Interviewer: What surface does this minibinder cover?

Designer: A mostly helical face of a bacterial BetI-type transcriptional repressor C-terminal domain-containing protein, where hydrophobic side chains lie between charged ones. Every structure and outcome here is computed rather than measured.

Interviewer: The target sequence is: MHRARKRIEGLDRGLPDLEYAQAVAEEVLPLDAERRIEMEVWLALSVGSLNDRELQNMCATSDQALQRLCVRLVERLHYGAVGGGKEASAELEARRLHALLDGLALQLIRQTAESPATWACEVVRAHLRGLLTN

The 78-residue starting binder is: SDEEAIRILREIAAALREHIKYSTPAGGYQRERDAARASGDTATAAELQAILDELDPPVQRPLKKVAALVKEYAAEDN

Computed backbone of the complex, before any changes:
């Protein structure tokens, strides 16, 4: 998680909302050699957590961090909503985005490293665009 | 360097896989031992405990390696 956070902090926050949100999401997907290894470690931690309390705590911490990231992305895409009352909806959408990213990561890691990953980026973009409302 | 960080992450993944190789069957034996204890079958519980004792070093050794590698990774990432 440390290197992913640093990559995200380096992104241009002035990007249009959709482009920024997509760039952030792509930093936590296994789209290159480094991100694939990061995901392999995460998956191994997840399996190990079934029988080890320390690994369970590490997984919970990392899971909470990814959930917070998803909340920030949903909030940014909902920017300018007047009247509030969207906090519960934002939480649900953040959990949906989190589940989507976990599912995409599993599908990507099951492929060989040489397999094209552009389909996953397209799935992310389509989902994020739906959050923006036309 | 990025190459060094990737190498350390590979070593962490390998150590975690080694841990899982032994911790998964150990989890099964723990559940069986606990069930035998609950039913009063002390002979079966003792046999399962002996197996668990033999599995403990290969369960724990990779975790110690993971802890050391995580510290090395944090230092490299600075």
């Amino acid at each position: 998680m440390h290197r992913a956070r640093k990559r995200i902090e380096g992104l241009d926050r002035g990007l249009p909302d959709l482009e920024y949100a997509q760039a952030v999401a792509e930093e936590v997907l296994p789209l290159d050699a480094e991100r694939r290894i990061e995901m392999e470690v995460w998956l191994a931690l997840s399996v190990g957590s079934l029988n080890d309390r320390e690994l369970q705590n590490m997984c919970a911490t990392s899971d909470q961090a990814l959930q917070r990231l998803c909340v920030r992305l949903v909030e940014r895409l909902h920017y300018g909503a007047v009247g509030g009352g969207k906090e519960a909806s934002a939480e649900l959408e953040a959990r949906r985005l989190h589940a989507l990213l976990d599912g995409l990561a599993l599908q990507l890691i099951r492929q060989t490293a040489e397999s094209p990953a552009t389909w996953a980026c397209e799935v992310v973009r389509a989902h994020l665009r739906g959050l923006l409302t036309n | 360097s990025d190459e060094e960080a990737i190498r350390i992450l590979r070593e962490i993944a390998a150590a975690l896989r080694e841990h899982i190789k032994y911790s998964t069957p150990a989890g099964g034996y723990q559940r069986e031992r606990d069930a035998a204890r609950a039913s009063g079958d002390t002979a079966t519980a003792a046999e399962l405990q002996a197996i668990l004792d033999e599995l403990d070093p290969p369960v724990q050794r990779p975790l110690k390696k993971v802890a050391a590698l995580v510290k090395e990774y944090a230092a490299e990432d600075n």

Each trial mutates the parent sequence, meaning the best binder so far. Binder H19 grazes target D52 and L55, while binder D77 forms a salt bridge with target R3 and a backbone hydrogen bond to K6. Does the H19M, D77S variant show enhanced predicted affinity?

Designer: No, comparable, so the parent sequence stays. M19 brushes target G48 and L55. S77 keeps the hydrogen bond but trades target R3 for H2, suggesting the salt bridge is dispensable.

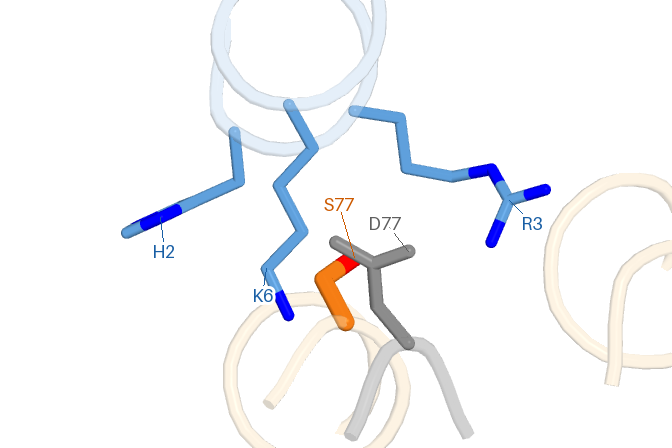
D77S near target H2, R3 and K6, with the old side chain gray, the new one orange and target residues blue. These views use one predicted model apiece and draw its polar contacts as dashes; the text goes by what most predictions agree on, which may be fewer bonds.

Interviewer: Binder I6 rests against target E34. How does I6Q, with H19N at the fringe, affect recognition?

Designer: Predicted recognition suffers, and the binder's placement becomes uncertain. Glutamine may pack less well against the glutamate's carbon stem.

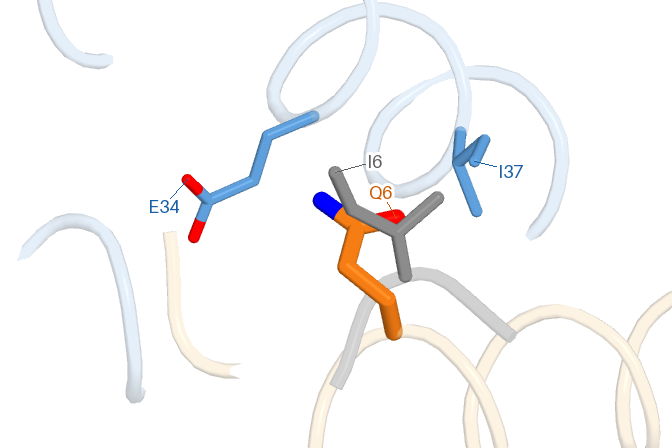
I6Q beside target E34 and I37.

Interviewer: Binder L9 sits against target I37, and the terminal N78 skims target K6. Is L9W with N78F beneficial, detrimental or neutral?

Designer: Detrimental, as modelled. The new contacts are unreliable, but tryptophan may be too bulky here.

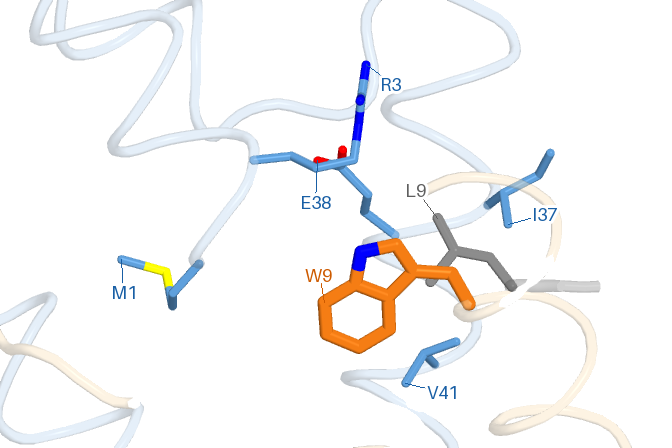
L9W among target R3, I37, E38 and V41.

Interviewer: Binder L16 nestles against target A44, L45 and L55. Does L16K, with I6V beside target E34, enhance affinity?

Designer: No, predicted affinity is diminished, with no dependable bound arrangement. Burying lysine's charge among hydrophobic side chains is probably costly.

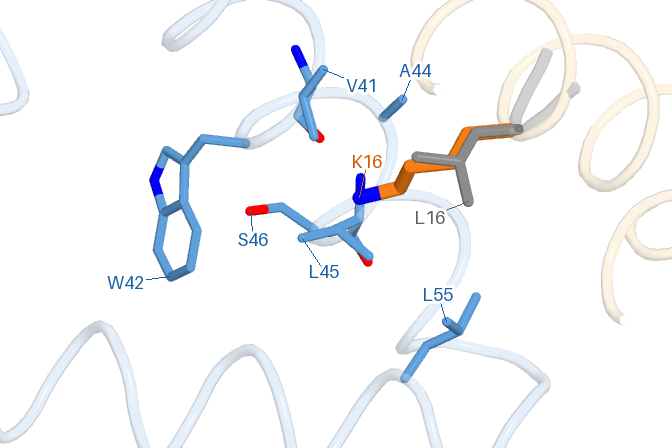
L16K overlaid on the parent sequence's pose, near target A44, L45 and L55.

Interviewer: In the binder's first helix, A13 just reaches target V41, and I20 meets target A44 and V47. What do A13G and I20L do to recognition?

Designer: It is predicted to suffer, and the docking is unclear. Glycine may loosen the helix, or leucine's different branching may fit poorly.

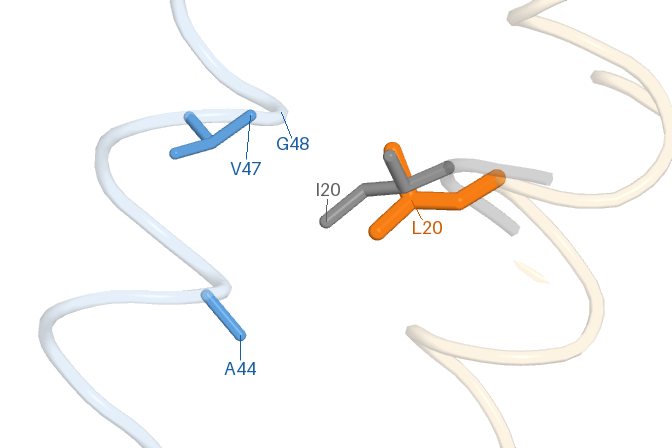
I20L beside target A44, V47 and G48.

Interviewer: How would you label I6R, against target E34, plus H19Y, near target D52 and L55?

Designer: Detrimental in the prediction. Arginine could in principle pair with E34, but no trustworthy structure supports that. Losing isoleucine's compact packing may matter more.

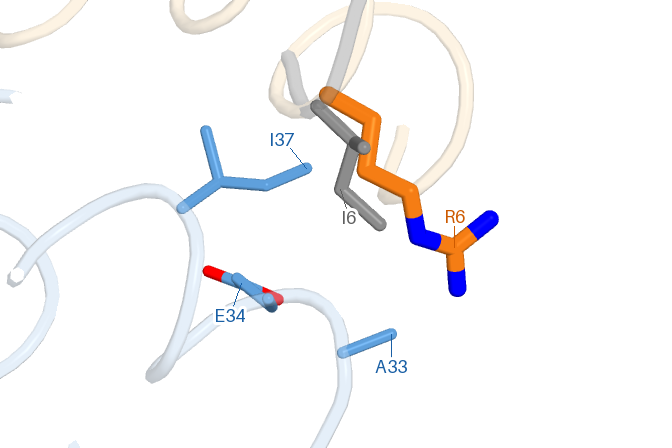
I6R near target A33, E34 and I37.

Interviewer: Binder D2 pairs with target R3 but lies near the like-charged E34. Does D2L, with I20Q at the contact with target A44 and V47, enhance affinity?

Designer: No, computed affinity falls, and the binding mode is unresolved. Leucine cannot form a salt bridge, and glutamine brings polarity to a nonpolar patch, so either could hurt.

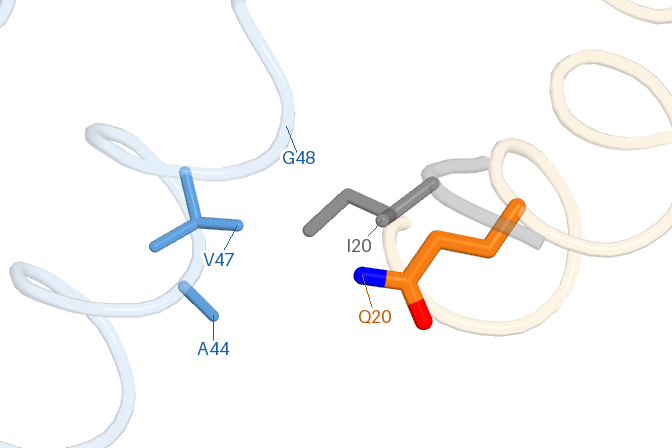
I20Q facing target A44, V47 and G48.

Interviewer: Binder R17 lightly contacts target E40. How does recognition respond to R17M, together with L9H at target I37?

Designer: It suffers in the model, leaving no clear contacts to read. Histidine may be too polar to replace leucine, and methionine gives up any charge attraction to E40.

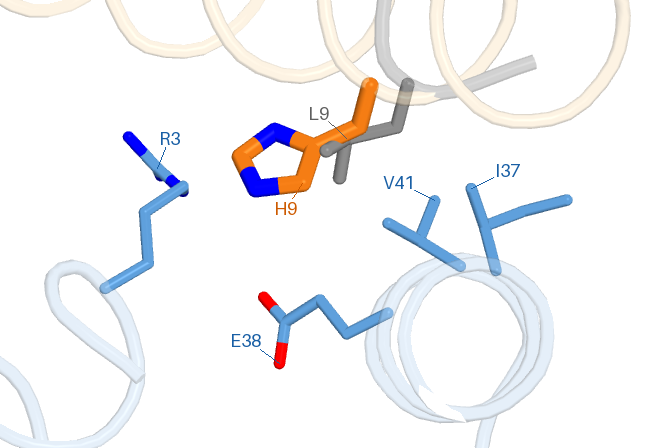
L9H among target R3, I37, E38 and V41.

Interviewer: Which label fits I6V with L9F, where the binder meets target E34 and I37?

Designer: Detrimental is the prediction, with the geometry in doubt. Both replacements are hydrophobic, so size and shape probably matter too.

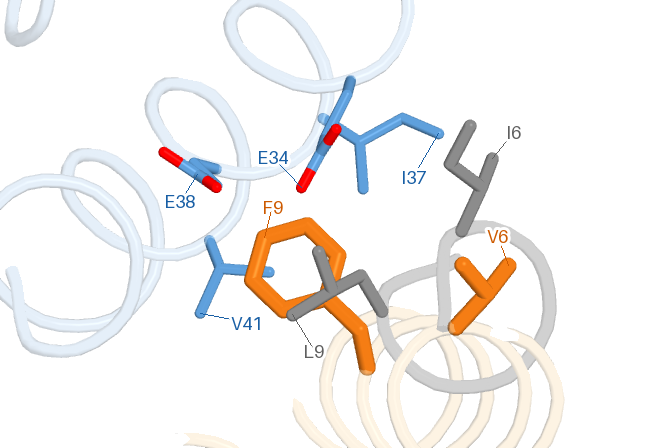
L9F and I6V with target E34, I37, E38 and V41.

Interviewer: L63, in the binder's second helix, leans on target L55. Does L63Q, with L9F at target I37, enhance affinity?

Designer: No, expected affinity is diminished, and no convincing complex emerges. Every variant replacing L9 fares worse, which suggests leucine fits there, although each carries a second mutation.

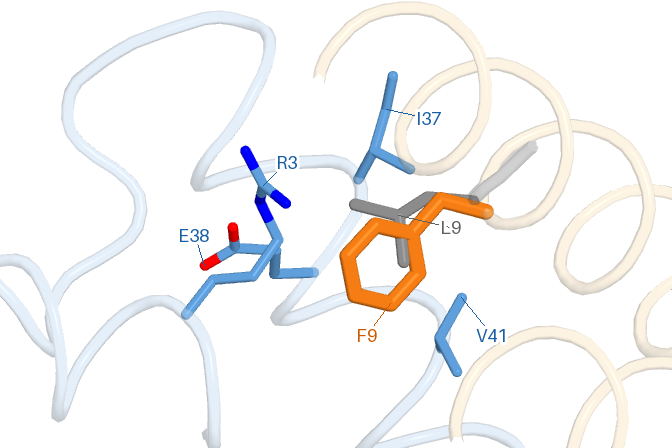
L9F near target R3, I37, E38 and V41.

Interviewer: Binder R31 grazes target N51, and binder Y73 lies against target R3. How do R31A and Y73F affect recognition?

Designer: Predicted recognition suffers. Tyrosine's hydroxyl or arginine's charge may be useful, but the placement is too uncertain for contacts to explain it.

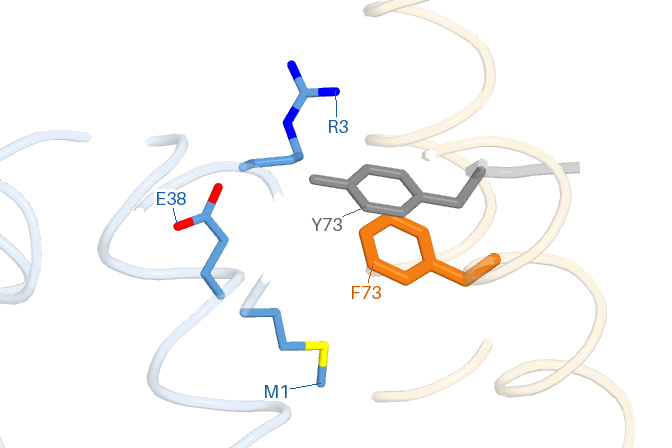
Y73F beside target M1, R3 and E38.

Interviewer: And your label for D2E, at the salt bridge to target R3, with R31D, near target N51?

Designer: Neutral, as computed, so the parent sequence stands. D31 has no stable partner. Binder E2 and D77 lose their bridges to target R3, and E2 remains near target E34. Possibly compensating, binder Y73 hydrogen-bonds to target E34 and E38, and binder L9 reaches E38.

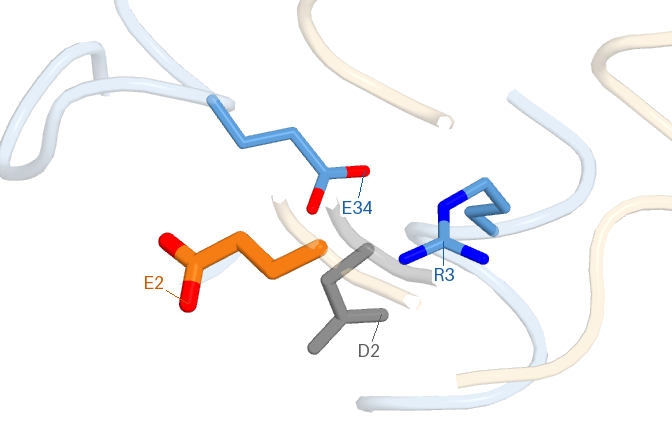
D2E with target R3 and E34.

Interviewer: Binder T24 skims target N51. Does T24H, with L63N at the contact with target L55, enhance affinity?

Designer: No, modelled affinity drops, without a settled pose. Like glutamine, asparagine at 63 may surrender hydrophobic packing and offer little in return.

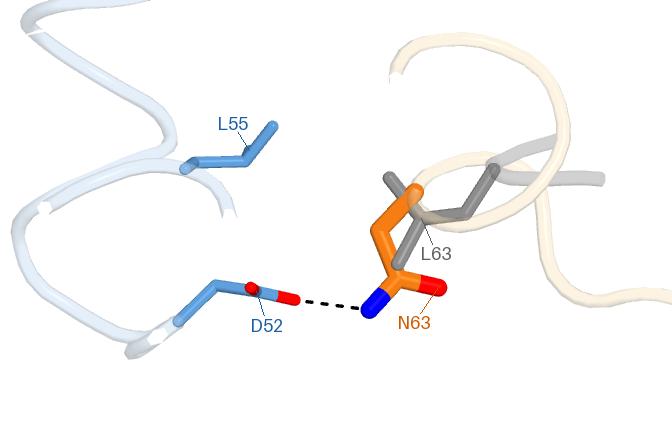
L63N near target D52 and L55.

Interviewer: Binder R10 lies along target I37. What happens to recognition with R10F plus D77S, at the bridge to target R3?

Designer: It is expected to suffer, though the contacts are uncertain. D77S is tolerated alongside H19M, so suspicion falls on R10F, whose rigid ring may substitute poorly for a flexible, charged chain.

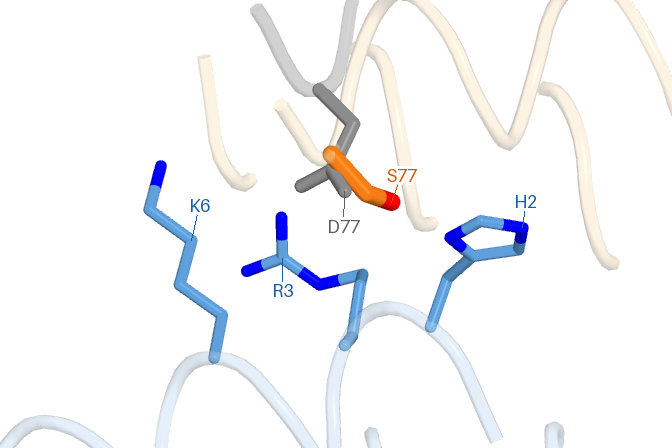
D77S beside target H2, R3 and K6.

Interviewer: Binder A13 hardly reaches target V41, and binder A67 has no consistent partner. Is A13L with A67L beneficial, detrimental or neutral?

Designer: Beneficial, by a large predicted margin, and this becomes the parent sequence. L13 fits against target I37, E40 and V41, and L67 against target E54. Binder L63 also gains target D52, and binder V70 gains target M58. The leucines probably fill space that the alanines leave empty, though their contributions cannot be separated.

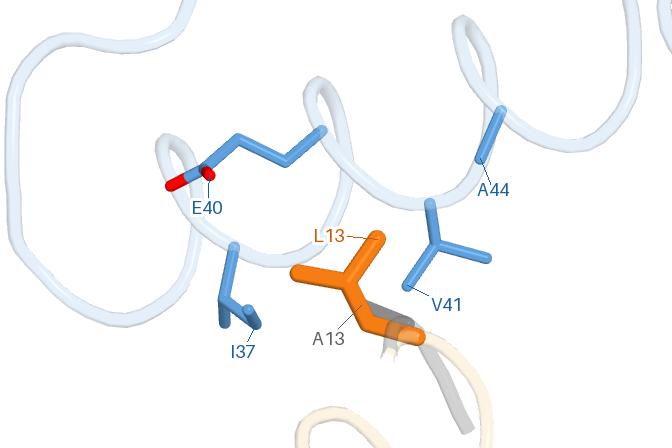
A13L among target I37, E40, V41 and A44.

Interviewer: Do L13F and V70L, at those contacts with target I37, E40, V41 and M58, enhance affinity over the new parent sequence?

Designer: No, predicted affinity is diminished. L70 keeps target M58, but F13 exchanges target I37 for A44. Binder L16 loses target L55, and binder R17 loses a salt bridge to target E40. The ring may shift the helix, outweighing new hydrogen bonds from binder Y73 to target E34 and E38.

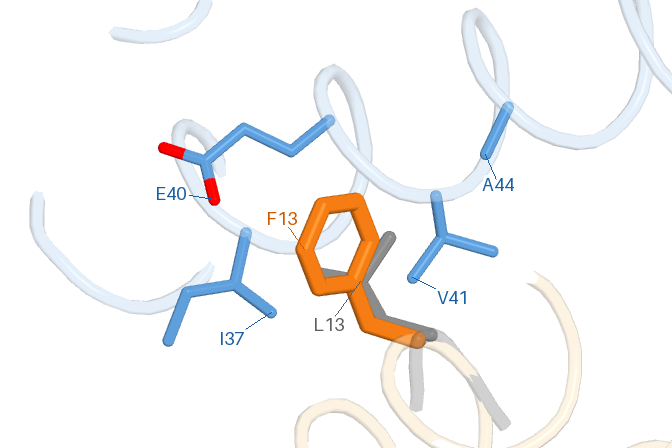
L13F among target I37, E40, V41 and A44.

Interviewer: Binder D2 still sits by target R3 and E34, and binder L63 touches target D52 and L55. How do D2R and L63K affect recognition?

Designer: Predicted recognition improves greatly, and both join the parent sequence. R2 forms a salt bridge with target E34, and K63 with target D52 and E54. Binder I6 gains target I37, while binder L16 loses target L55. Matching charges probably explain the joint gain: arginine turns repulsion into attraction, and lysine offers a charge that glutamine and asparagine lack.

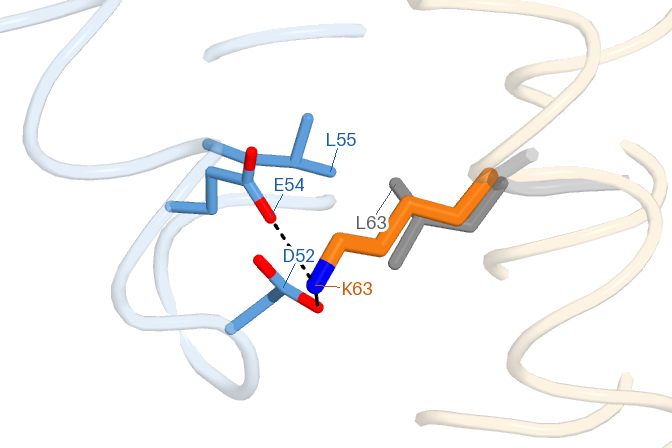
L63K beside target D52, E54 and L55.

Interviewer: Binder A5 rests on target R3, and binder G27 brushes target N51. Which label suits A5W with G27R?

Designer: Detrimental, as predicted. W5 keeps target R3, and R27 hydrogen-bonds to target N51 and the L50 backbone. Binder S23 and T24 also bond to N51. However, binder I6 loses target E34 and I37, and binder D77 stops packing against R3. The added polar bonds seem not to repay that lost packing.

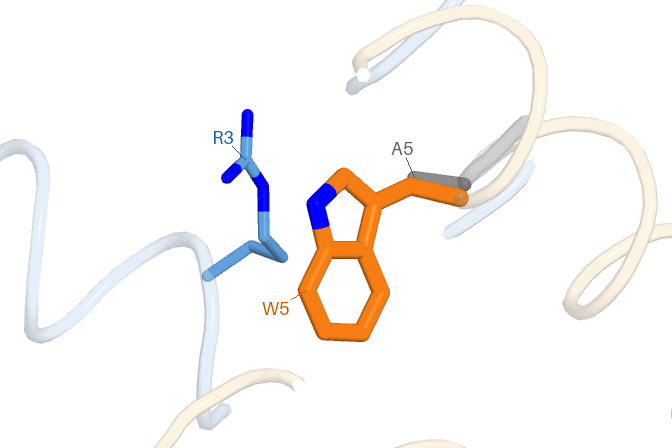
A5W next to target R3.

Interviewer: Binder L67 touches target E54, and binder V70 touches target M58. Does the L67M, V70F variant show enhanced affinity?

Designer: Yes, predicted affinity is enhanced, and both mutations are kept. M67 spans target E54 and M58, while F70 reaches target V41, L45 and M58. Together they plausibly fill out the hydrophobic interface, where valine or leucine at 70 meets only M58.

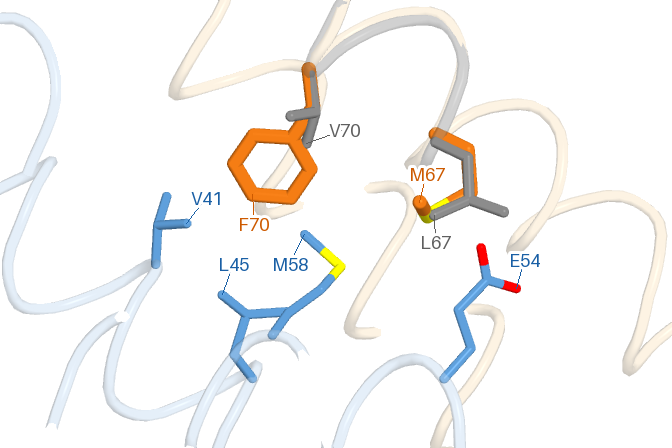
V70F and L67M with target V41, L45, E54 and M58.

Interviewer: Which design is best overall?

Designer: That one, predicted to be far better than the start, with a confidently modelled interface. It carries D2R, A13L, L63K, A67M and V70F.

Its sequence is: SREEAIRILREILAALREHIKYSTPAGGYQRERDAARASGDTATAAELQAILDELDPPVQRPKKKVMALFKEYAAEDN

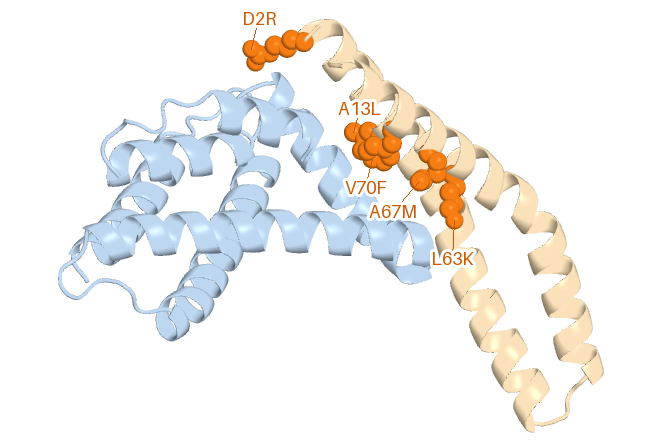
The whole final complex, with the target pale blue, the binder pale orange and side chains that differ from the start as orange spheres.

Interviewer: What does this target want from a binder?

Designer: The predictions favor a closely fitted hydrophobic centre. On the binder's first helix, aliphatic I6, L9, I12, L13, L16 and I20 cover the strip around target I37, V41, A44, L45 and V47. On the second, flexible M67 and aromatic F70 extend that cover to target M58.

Around the centre, they favor positive charges facing the target's acids: binder R2 with D32 and E34, binder R17 with E40, and binder K63 with D52 and E54. Binder A5, Y73 and D77 lie against target R3.

They disfavor polar or charged replacements along the hydrophobic strip, aromatic rings at binder positions 5, 9, 10 and 13, and neutral amides at 63. Because the mutations come in pairs, each of these single-position preferences remains an inference.